Designing a minibinder against relaxosome protein TraY

The target is TraY, a relaxosome protein from Gammaproteobacteria, and the binder is a 94-residue miniprotein. Every structure and outcome here is computed, with a predicted interface score standing in for experiment.

Target sequence: MTISYKGVTTVVQLDSNANRLLTEAAERSGRSKVAEATIRLRDHLKNFEDIAAEGKRFPVNTSGSND

Starting binder: SNPVADRALGFGERLVAKGLISKKDADELADKVGERYKNASPEVAKDVIEEFDEMGKMGFSKEEAQRVVRQIIDMAKTMAPDDVFVVVHFPANQ

A model of the two together, with the target as the first chain:
């Protein structure tokens, strides 16, 4: 009947550069690395329907279009 | 053994004690993680140890624990020496 989005837990591999960037971002924000990674992924998924490559994101269309 | 292997073993054995994973999986976790990080720099080792400590604070269901442990084992087989990992948790209301 009601769709409930349960929490999900998964593991993400980070190379050294990604780890540095995430660690620094978590320090600036005061979040743990887990919390920082989670919010960034959530924000990205809300704003971009697809990604083809770094920097090649396709926004969710929010302005007067069907798609 | 190395401190990363020790921390992975402690994490896995606590999950075994809670009935969440098998002893075979706990032993494999410690073996694969320990092998991957046996020559890790102090900085990399610290980050991985901190991740196991963070995971130890999480209340995993049986299904989550089995999945997370399997994911880490599989990644440890192919990771570059400087790679780390982070657990991502999407709570129901966030």
């Amino acid at each position: 009947m009601t769709i409930s989005y349960k929490g999900v837990t998964t593991v993400v591999q980070l190379d050294s550069n990604a780890n540095r960037l995430l660690t620094e971002a978590a320090e600036r924000s005061g979040r743990s690395k887990v919390a920082e990674a989670t919010i960034r992924l959530r924000d990205h998924l809300k704003n971009f329907e697809d990604i083809a490559a770094e920097g090649k994101r396709f926004p969710v269309n929010t302005s007067g279009s069907n798609d | 053994s190395n401190p990363v292997a020790d921390r992975a073993l402690g994490f896995g054995e606590r999950l075994v004690a809670k009935g969440l994973i098998s002893k075979k999986d706990a032993d494999e976790l410690a073996d694969k993680v320990g092998e991957r990080y046996k020559n890790a720099s102090p900085e990399v080792a610290k980050d991985v140890i901190e991740e196991f400590d963070e995971m130890g604070k999480m209340g995993f269901s049986k299904e989550e624990a089995q999945r997370v442990v399997r994911q880490i084992i599989d990644m440890a087989k192919t990771m570059a020496p400087d790679d780390v990992f982070v657990v991502v948790h999407f709570p129901a209301n966030q």

The binder lays its strand alongside a target strand. Binder Val84, Val86, Val88 and the adjoining loop residue Phe90 form backbone hydrogen bonds with target Leu14, Val12, Thr10 and Val8, respectively, while their side chains reach the target's helices. The binder's fourth helix covers target Thr9 to Gln13, and Asp47 in its third helix hydrogen-bonds to target Asn19.

Each round alters the parent, the highest-scoring design so far. Binder residues discussed here are numbered 47 or higher, and target residues 42 or lower.

1. What happens with p.Glu64Gln in the fourth helix and p.Val86Glu in the strand? Result: The variant scores below the parent and is dropped. In the parent, Glu64 hydrogen-bonds to target Thr9, and Val86 rests against target Leu14, Lys33 and Val34. The variant has no reliable placement on the target. Burying a carboxylate in mostly nonpolar surroundings is a plausible cause, though the substitutions are not tested separately.

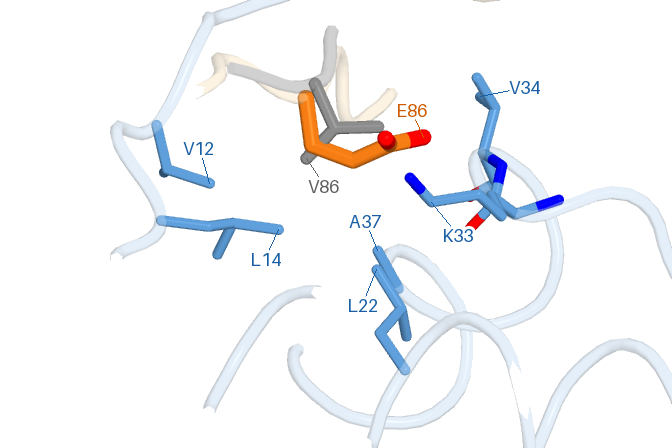
Position 86 with p.Val86Glu, near target Val12, Leu14, Lys33 and Val34; old side chains are gray, new ones orange and target residues blue. Only one of the repeated predictions is pictured each time, with dashes for its possible hydrogen bonds; the text follows the consensus of the predictions, so the two can differ.

2. How do p.Phe60Leu in a loop and p.Glu63Arg in the fourth helix fare? Result: Together they are expected to help, and both enter the parent. Leu60 only grazes target Thr9, where phenylalanine packed, and neither residue at 63 holds a steady contact. Elsewhere, Glu54 settles against target Val34, while Arg67 loses its hydrogen bond to the Thr9 backbone. These contacts leave the gain unexplained.

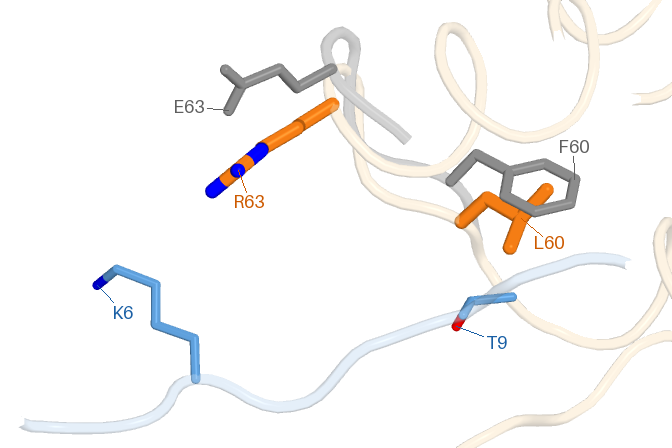
The substitutions p.Phe60Leu and p.Glu63Arg, with target Lys6 and Thr9.

3. What follows from p.Met58Gln in the third helix and p.Phe90Glu just past the strand? Result: The pair is expected to hurt and is not kept. Met58 packs against target Val34, whereas glutamine merely brushes Thr9. Glu90 retains the backbone pairing with target Val8 but loses the ring's packing against Val8, Leu41 and Arg42. Both changes remove hydrophobic contact, so either could be responsible.

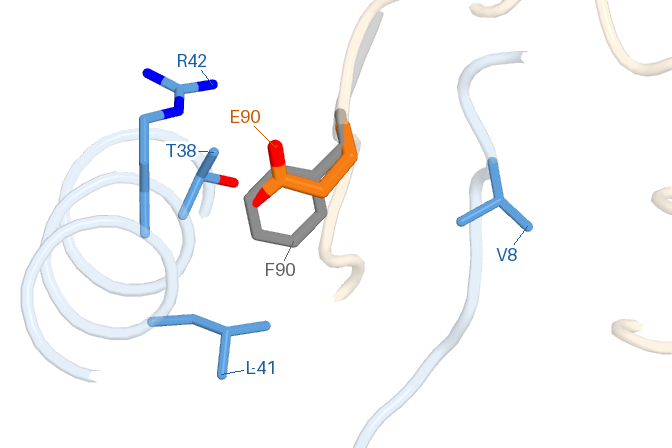
Position 90 with p.Phe90Glu, beside target Val8, Thr38, Leu41 and Arg42.

4. What about p.Ile72Thr in the fourth helix and p.Ala92Glu near the C-terminus? Result: This design scores above the parent and replaces it. Thr72 largely gives up isoleucine's contact with target Val11, and Glu92, like alanine, only skims target Lys6 and Gly7. Arg67 and His89 gain contacts around target Val8 and Thr9, while Glu64 loses its hold on Thr9. Attraction between Glu92 and Lys6 may contribute, although no salt bridge appears.

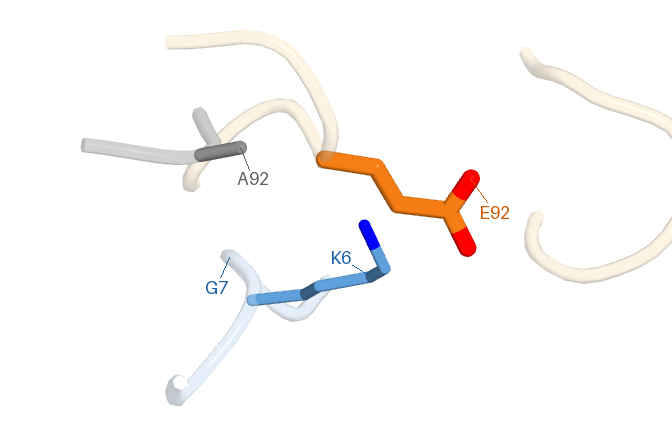
The substitution p.Ala92Glu, with target Lys6 and Gly7.

5. How does p.Glu92Gln compare at that same position? Result: It scores below the parent, so glutamate stays. Both side chains make only glancing contact with target Lys6 and Gly7, but Arg67, Gln71 and His89 lose packing along the target strand. Glutamine has nearly the same shape without the charge, which suggests that a negative charge is useful near Lys6.

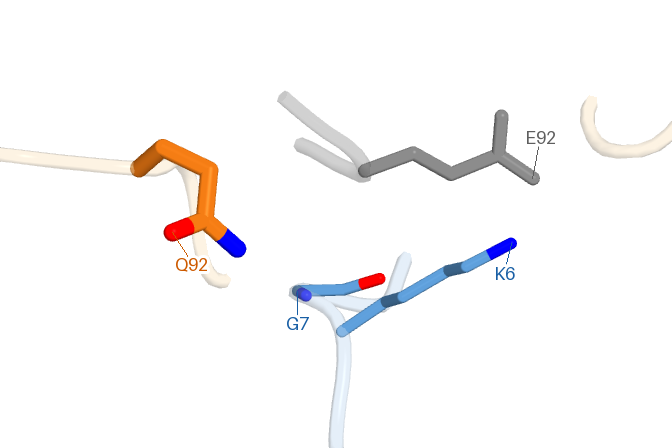
The substitution p.Glu92Gln near target Lys6 and Gly7, with the old binder laid onto the new pose.

6. What do p.Glu54Asn in the third helix and p.Val86Phe in the strand do? Result: They are expected to hurt badly and are discarded. The parent's Glu54 hydrogen-bonds to target Ser32 and packs on Val34, while Val86 nestles among target Leu14, Leu22, Lys33, Val34 and Ala37. The model cannot dock the variant with confidence. Phenylalanine may overfill this pocket, though the loss of Glu54 could also matter.

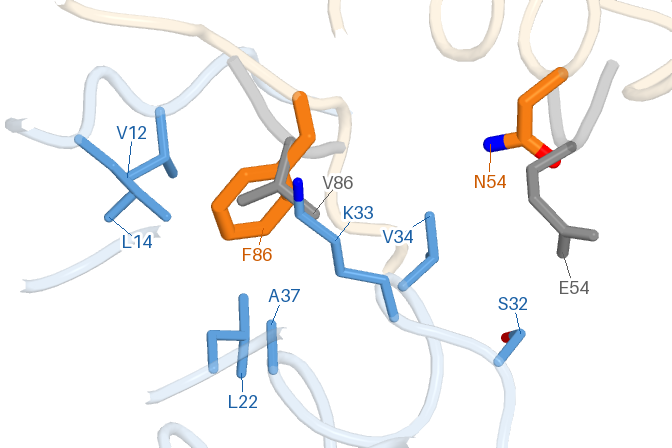
The substitutions p.Val86Phe and p.Glu54Asn, with target Leu14, Leu22, Ser32, Lys33, Val34 and Ala37.

7. What is the effect of p.Val88Pro, midway along the strand? Result: The score falls below the parent's, and valine remains. Val88 pairs its backbone with target Thr10 and packs against Thr38. Proline touches target Val12 but keeps neither interaction. It has no amide hydrogen to donate, which probably explains the broken pairing and the lower score.

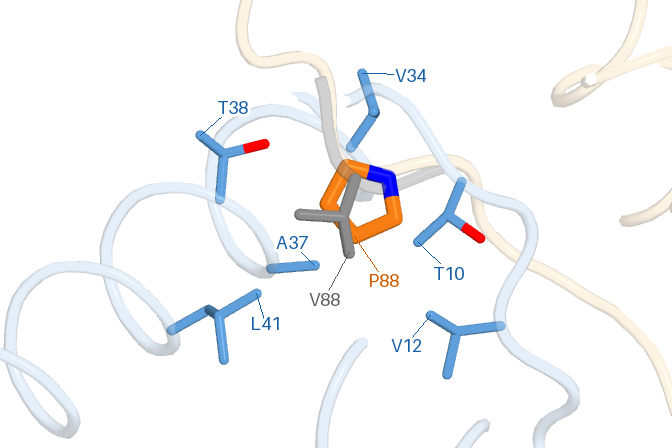
Position 88 with p.Val88Pro, near target Thr10, Val12 and Thr38.

8. How does the design respond to p.Leu60Ile in the loop and p.His89Asp in the strand? Result: It scores far below the parent, and neither substitution is retained. Position 60 remains at the fringe of target Thr9. Asp89 preserves histidine's hydrogen bonds to target Thr9 and Thr38 but no longer packs on Thr9, and Met58 slips off target Val34. The ring may supply useful surface, although isoleucine could share the blame.

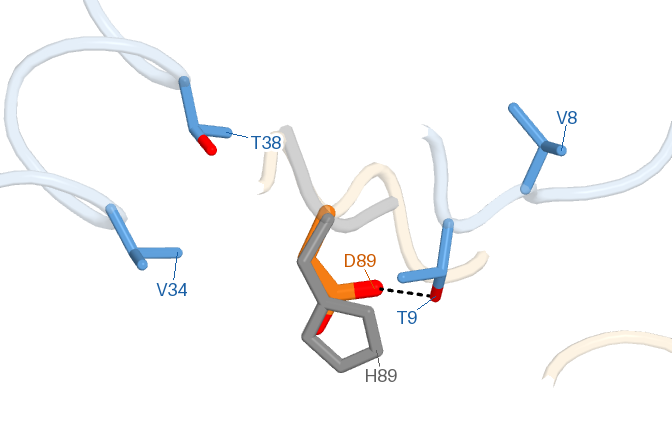
The substitution p.His89Asp, with target Val8, Thr9, Val34 and Thr38.

9. What does p.Arg67Tyr do in the fourth helix? Result: It is expected to help and is carried forward. Arginine packs on target Val8 and hydrogen-bonds to the Thr9 backbone; tyrosine gives up that bond and lies across Val8 and Thr10. Leu60, Val68 and Val87 gain packing on target Thr9, Thr10 and Val34, respectively, while Gln71 releases Thr10. A flat ring appears to suit this uncharged stretch better than a flexible cation.

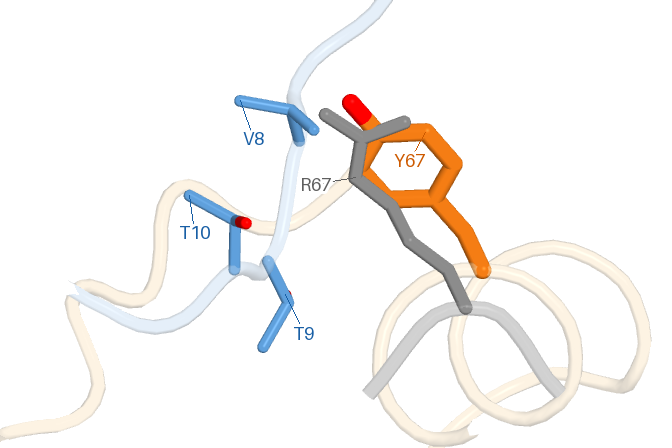
Position 67 with p.Arg67Tyr, beside target Val8, Thr9 and Thr10.

10. What comes of p.Val68Ser in the fourth helix and p.Val87Phe in the strand? Result: The combination scores below the parent and is set aside. Ser68 keeps valine's contact with target Thr9 but loses Thr10. Phe87 still meets target Val34 and now reaches Val11, while Leu60 leaves Thr9. Serine may be too small, or phenylalanine may crowd its neighbors.

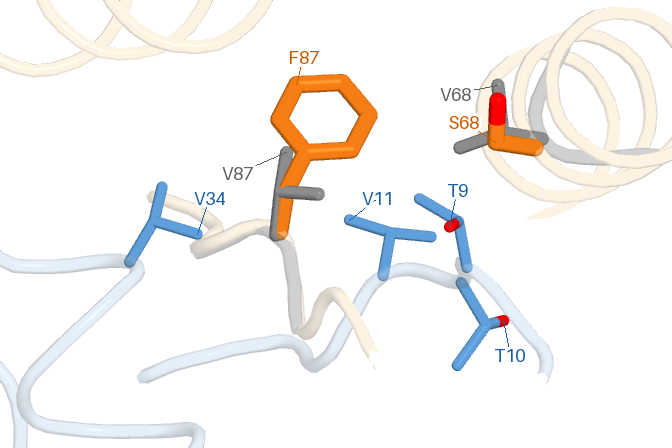
The substitutions p.Val87Phe and p.Val68Ser, with target Thr9, Thr10, Val11 and Val34.

11. How does p.Thr72Asn in the fourth helix perform? Result: It is expected to hurt, so threonine stays. Asparagine packs against target Val11, which threonine scarcely reaches. A polar amide may be a poor partner for that hydrocarbon side chain, and the added contact alone does not explain the drop.

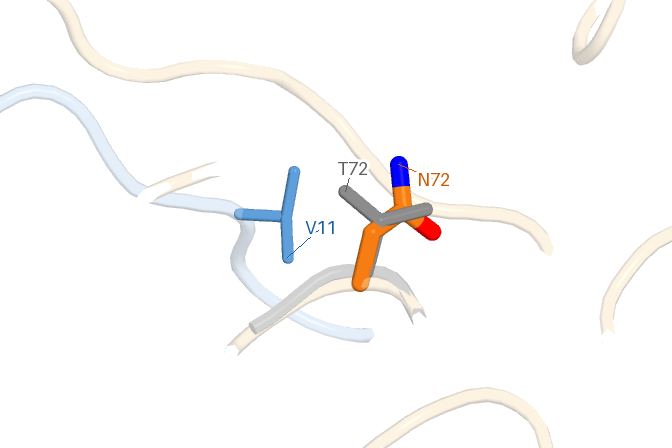
The substitution p.Thr72Asn, with target Val11.

12. What happens with p.Ala80Pro in the loop before the strand and p.Val87Ala within it? Result: The variant scores above the parent and takes its place. Pro80, like alanine, hardly meets target Gln13, and Ala87 maintains the contact with target Val34. Asp83 gains packing on target Asp15 and Val86 on Val34, while Tyr67 leaves Val8. A stiffer loop or a smaller side chain at 87 could let the strand seat more closely, but neither is tested alone.

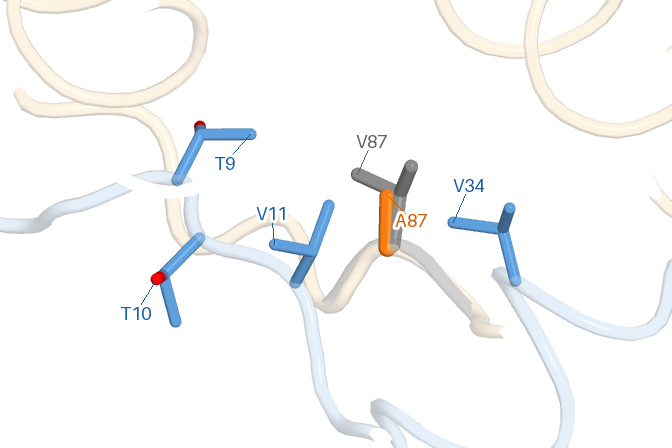
Position 87 with p.Val87Ala, near target Thr9, Thr10, Val11 and Val34.

13. What is the effect of p.Glu54Arg in the third helix? Result: Alone, it scores far below the parent and is rejected. Arginine keeps glutamate's packing on target Val34 and adds contact with Lys33, bringing positive charges close together. Repulsion is the likely cost, and a new salt bridge between binder Asp47 and Lys33 does not make up for it.

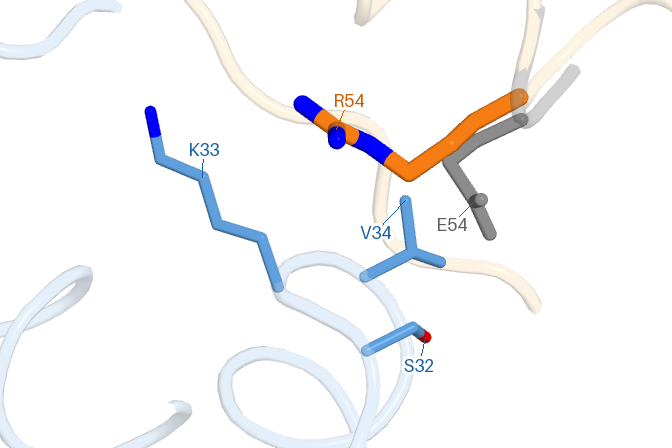
The substitution p.Glu54Arg, with target Ser32, Lys33 and Val34.

14. How do p.Glu51Asp in the third helix and p.Glu64Asp in the fourth fare? Result: Shortening both acids is expected to hurt greatly, and the parent stands. Asp51 loses a faint contact with target Lys33 and Val34. Asp64 packs on target Val8 and Thr9 and hydrogen-bonds to Thr9, which glutamate only brushed. However, Val68 loses target Thr10 and Ala87 loses Val34. The new bonds may come at the expense of packing, and aspartate also favors helices less than glutamate does.

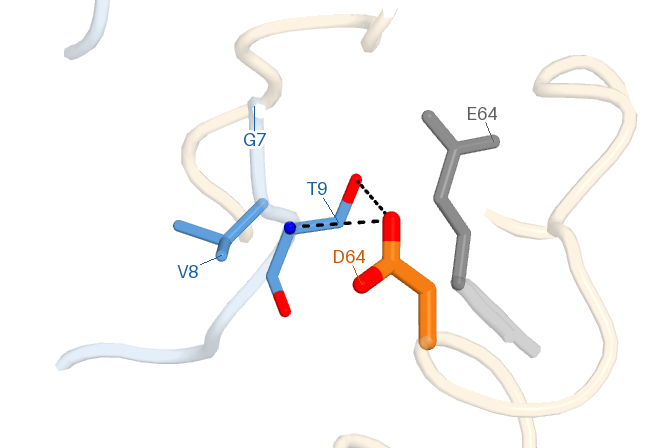
Position 64 with p.Glu64Asp, beside target Gly7, Val8 and Thr9.

15. What does p.Met75Leu do in the fourth helix? Result: The score is essentially unchanged, and methionine is retained. Both residues pack against target Val11 and Gln13, suggesting that either medium-sized hydrophobic side chain can cover this patch.

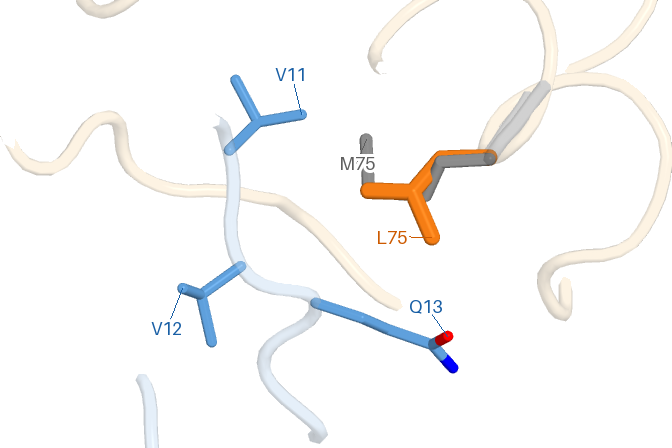
The substitution p.Met75Leu, with target Val11, Val12 and Gln13.

16. What follows from p.Arg63Tyr in the fourth helix and p.Phe90Asp past the strand? Result: The design scores far below the parent and is dropped. In this parent, Arg63 packs on target Lys6 and hydrogen-bonds to the Gly7 backbone; tyrosine makes no lasting contact. Asp90 keeps its backbone pairing and forms a salt bridge with target Arg42, but loses the ring's packing on Thr38, Leu41 and Arg42. As in round 3, an acid seems a poor exchange for phenylalanine, though both rounds include another substitution.

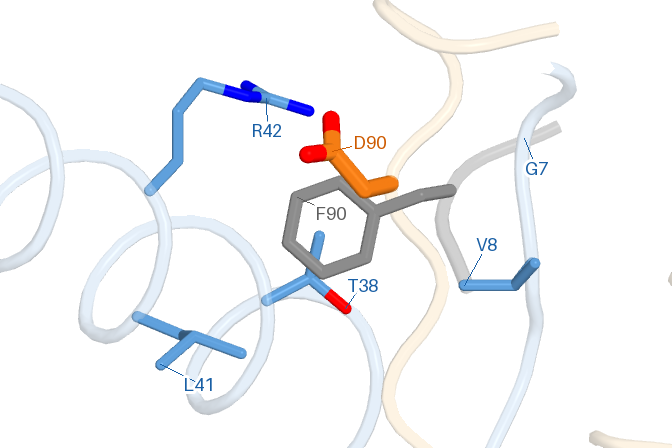
Position 90 with p.Phe90Asp, near target Val8, Thr38, Leu41 and Arg42.

17. What about p.Val68His in the fourth helix and p.Val86Arg in the strand? Result: These are expected to hurt severely, and both valines stay. Val68 packs on target Thr9 and Thr10, and Val86 fills the pocket by target Leu14, Leu22 and Ala37. No dependable pose emerges for the variant. Both replacements are larger and more polar, and arginine would also sit near target Lys33, so crowding or repulsion could be at work.

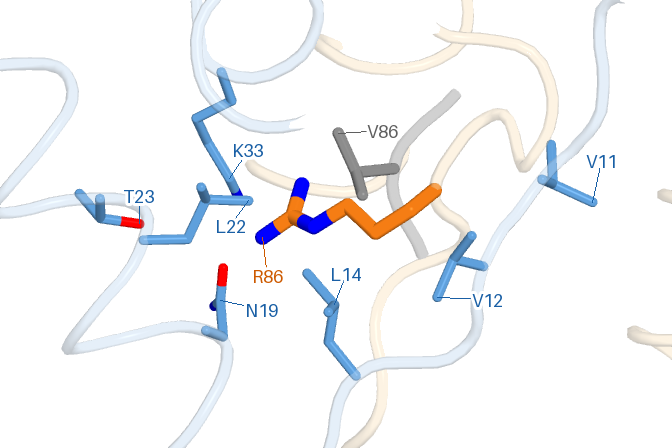
The substitution p.Val86Arg near target Leu14, Leu22 and Lys33, with the variant laid onto the earlier design's pose.

18. How do p.Arg63Glu in the fourth helix and p.His89Arg in the strand compare with the parent? Result: They score far below it and are not adopted. Glu63 forms a salt bridge with target Lys6 but gives up the hydrogen bond to Gly7. Arg89 still packs on target Thr9 and keeps its backbone bond to Thr38, yet loses the hydrogen bond to Thr9. Leu60 and Val68 also lose packing. The salt bridge apparently cannot offset these losses, whichever substitution causes them.

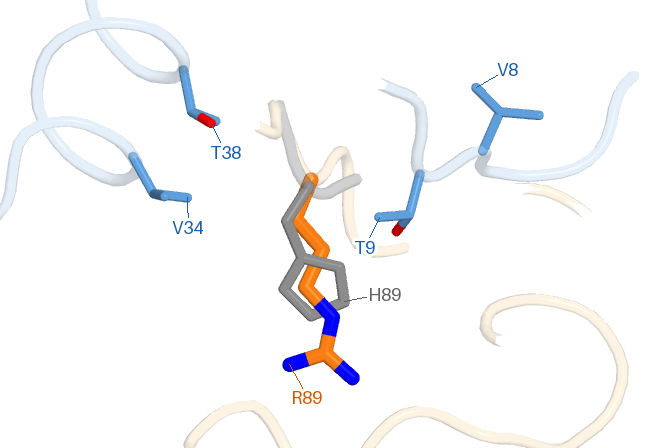
Position 89 with p.His89Arg, beside target Val8, Thr9, Val34 and Thr38.

The best design overall comes from round 12 and carries p.Phe60Leu, p.Glu63Arg, p.Arg67Tyr, p.Ile72Thr, p.Ala80Pro, p.Val87Ala and p.Ala92Glu. It scores far above the starting design, with a confidently predicted interface.

Final binder: SNPVADRALGFGERLVAKGLISKKDADELADKVGERYKNASPEVAKDVIEEFDEMGKMGLSKREAQYVVRQTIDMAKTMPPDDVFVAVHFPENQ

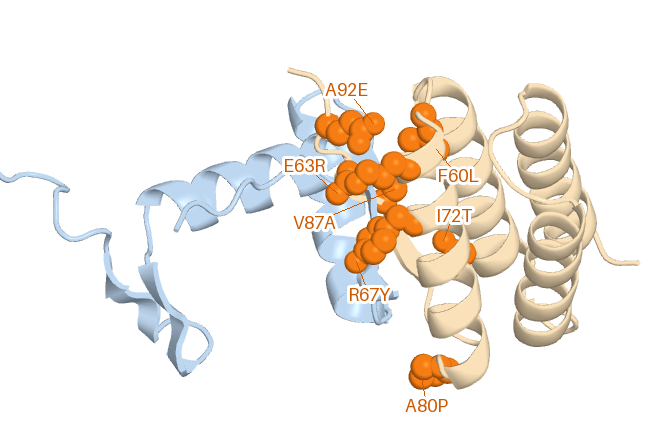
The final complex, with the target pale blue, the binder pale orange and side chains that differ from the start as orange spheres.

For this target, the predictions favor an unbroken strand pairing through binder positions 84, 86, 88 and 90, backed by close packing. They favor a compact hydrophobic residue at 86 for the pocket by target Leu14, Leu22 and Ala37, phenylalanine at 90 against target Leu41, and histidine at 89 to both pack on and hydrogen-bond to target Thr9. Alanine suffices at 87. These preferences come from paired substitutions and remain tentative.

Over the target strand, the predictions favor tyrosine at 67, threonine over asparagine at 72, and methionine or leucine at 75, with weaker evidence for valine at 68 and arginine at 63. Glutamate is preferred at 54 and 92, near target Lys33 and Lys6. They argue against proline at 88, a positive charge at 54, bulky or charged residues at 86, and trading hydrophobic packing for an extra hydrogen bond or salt bridge.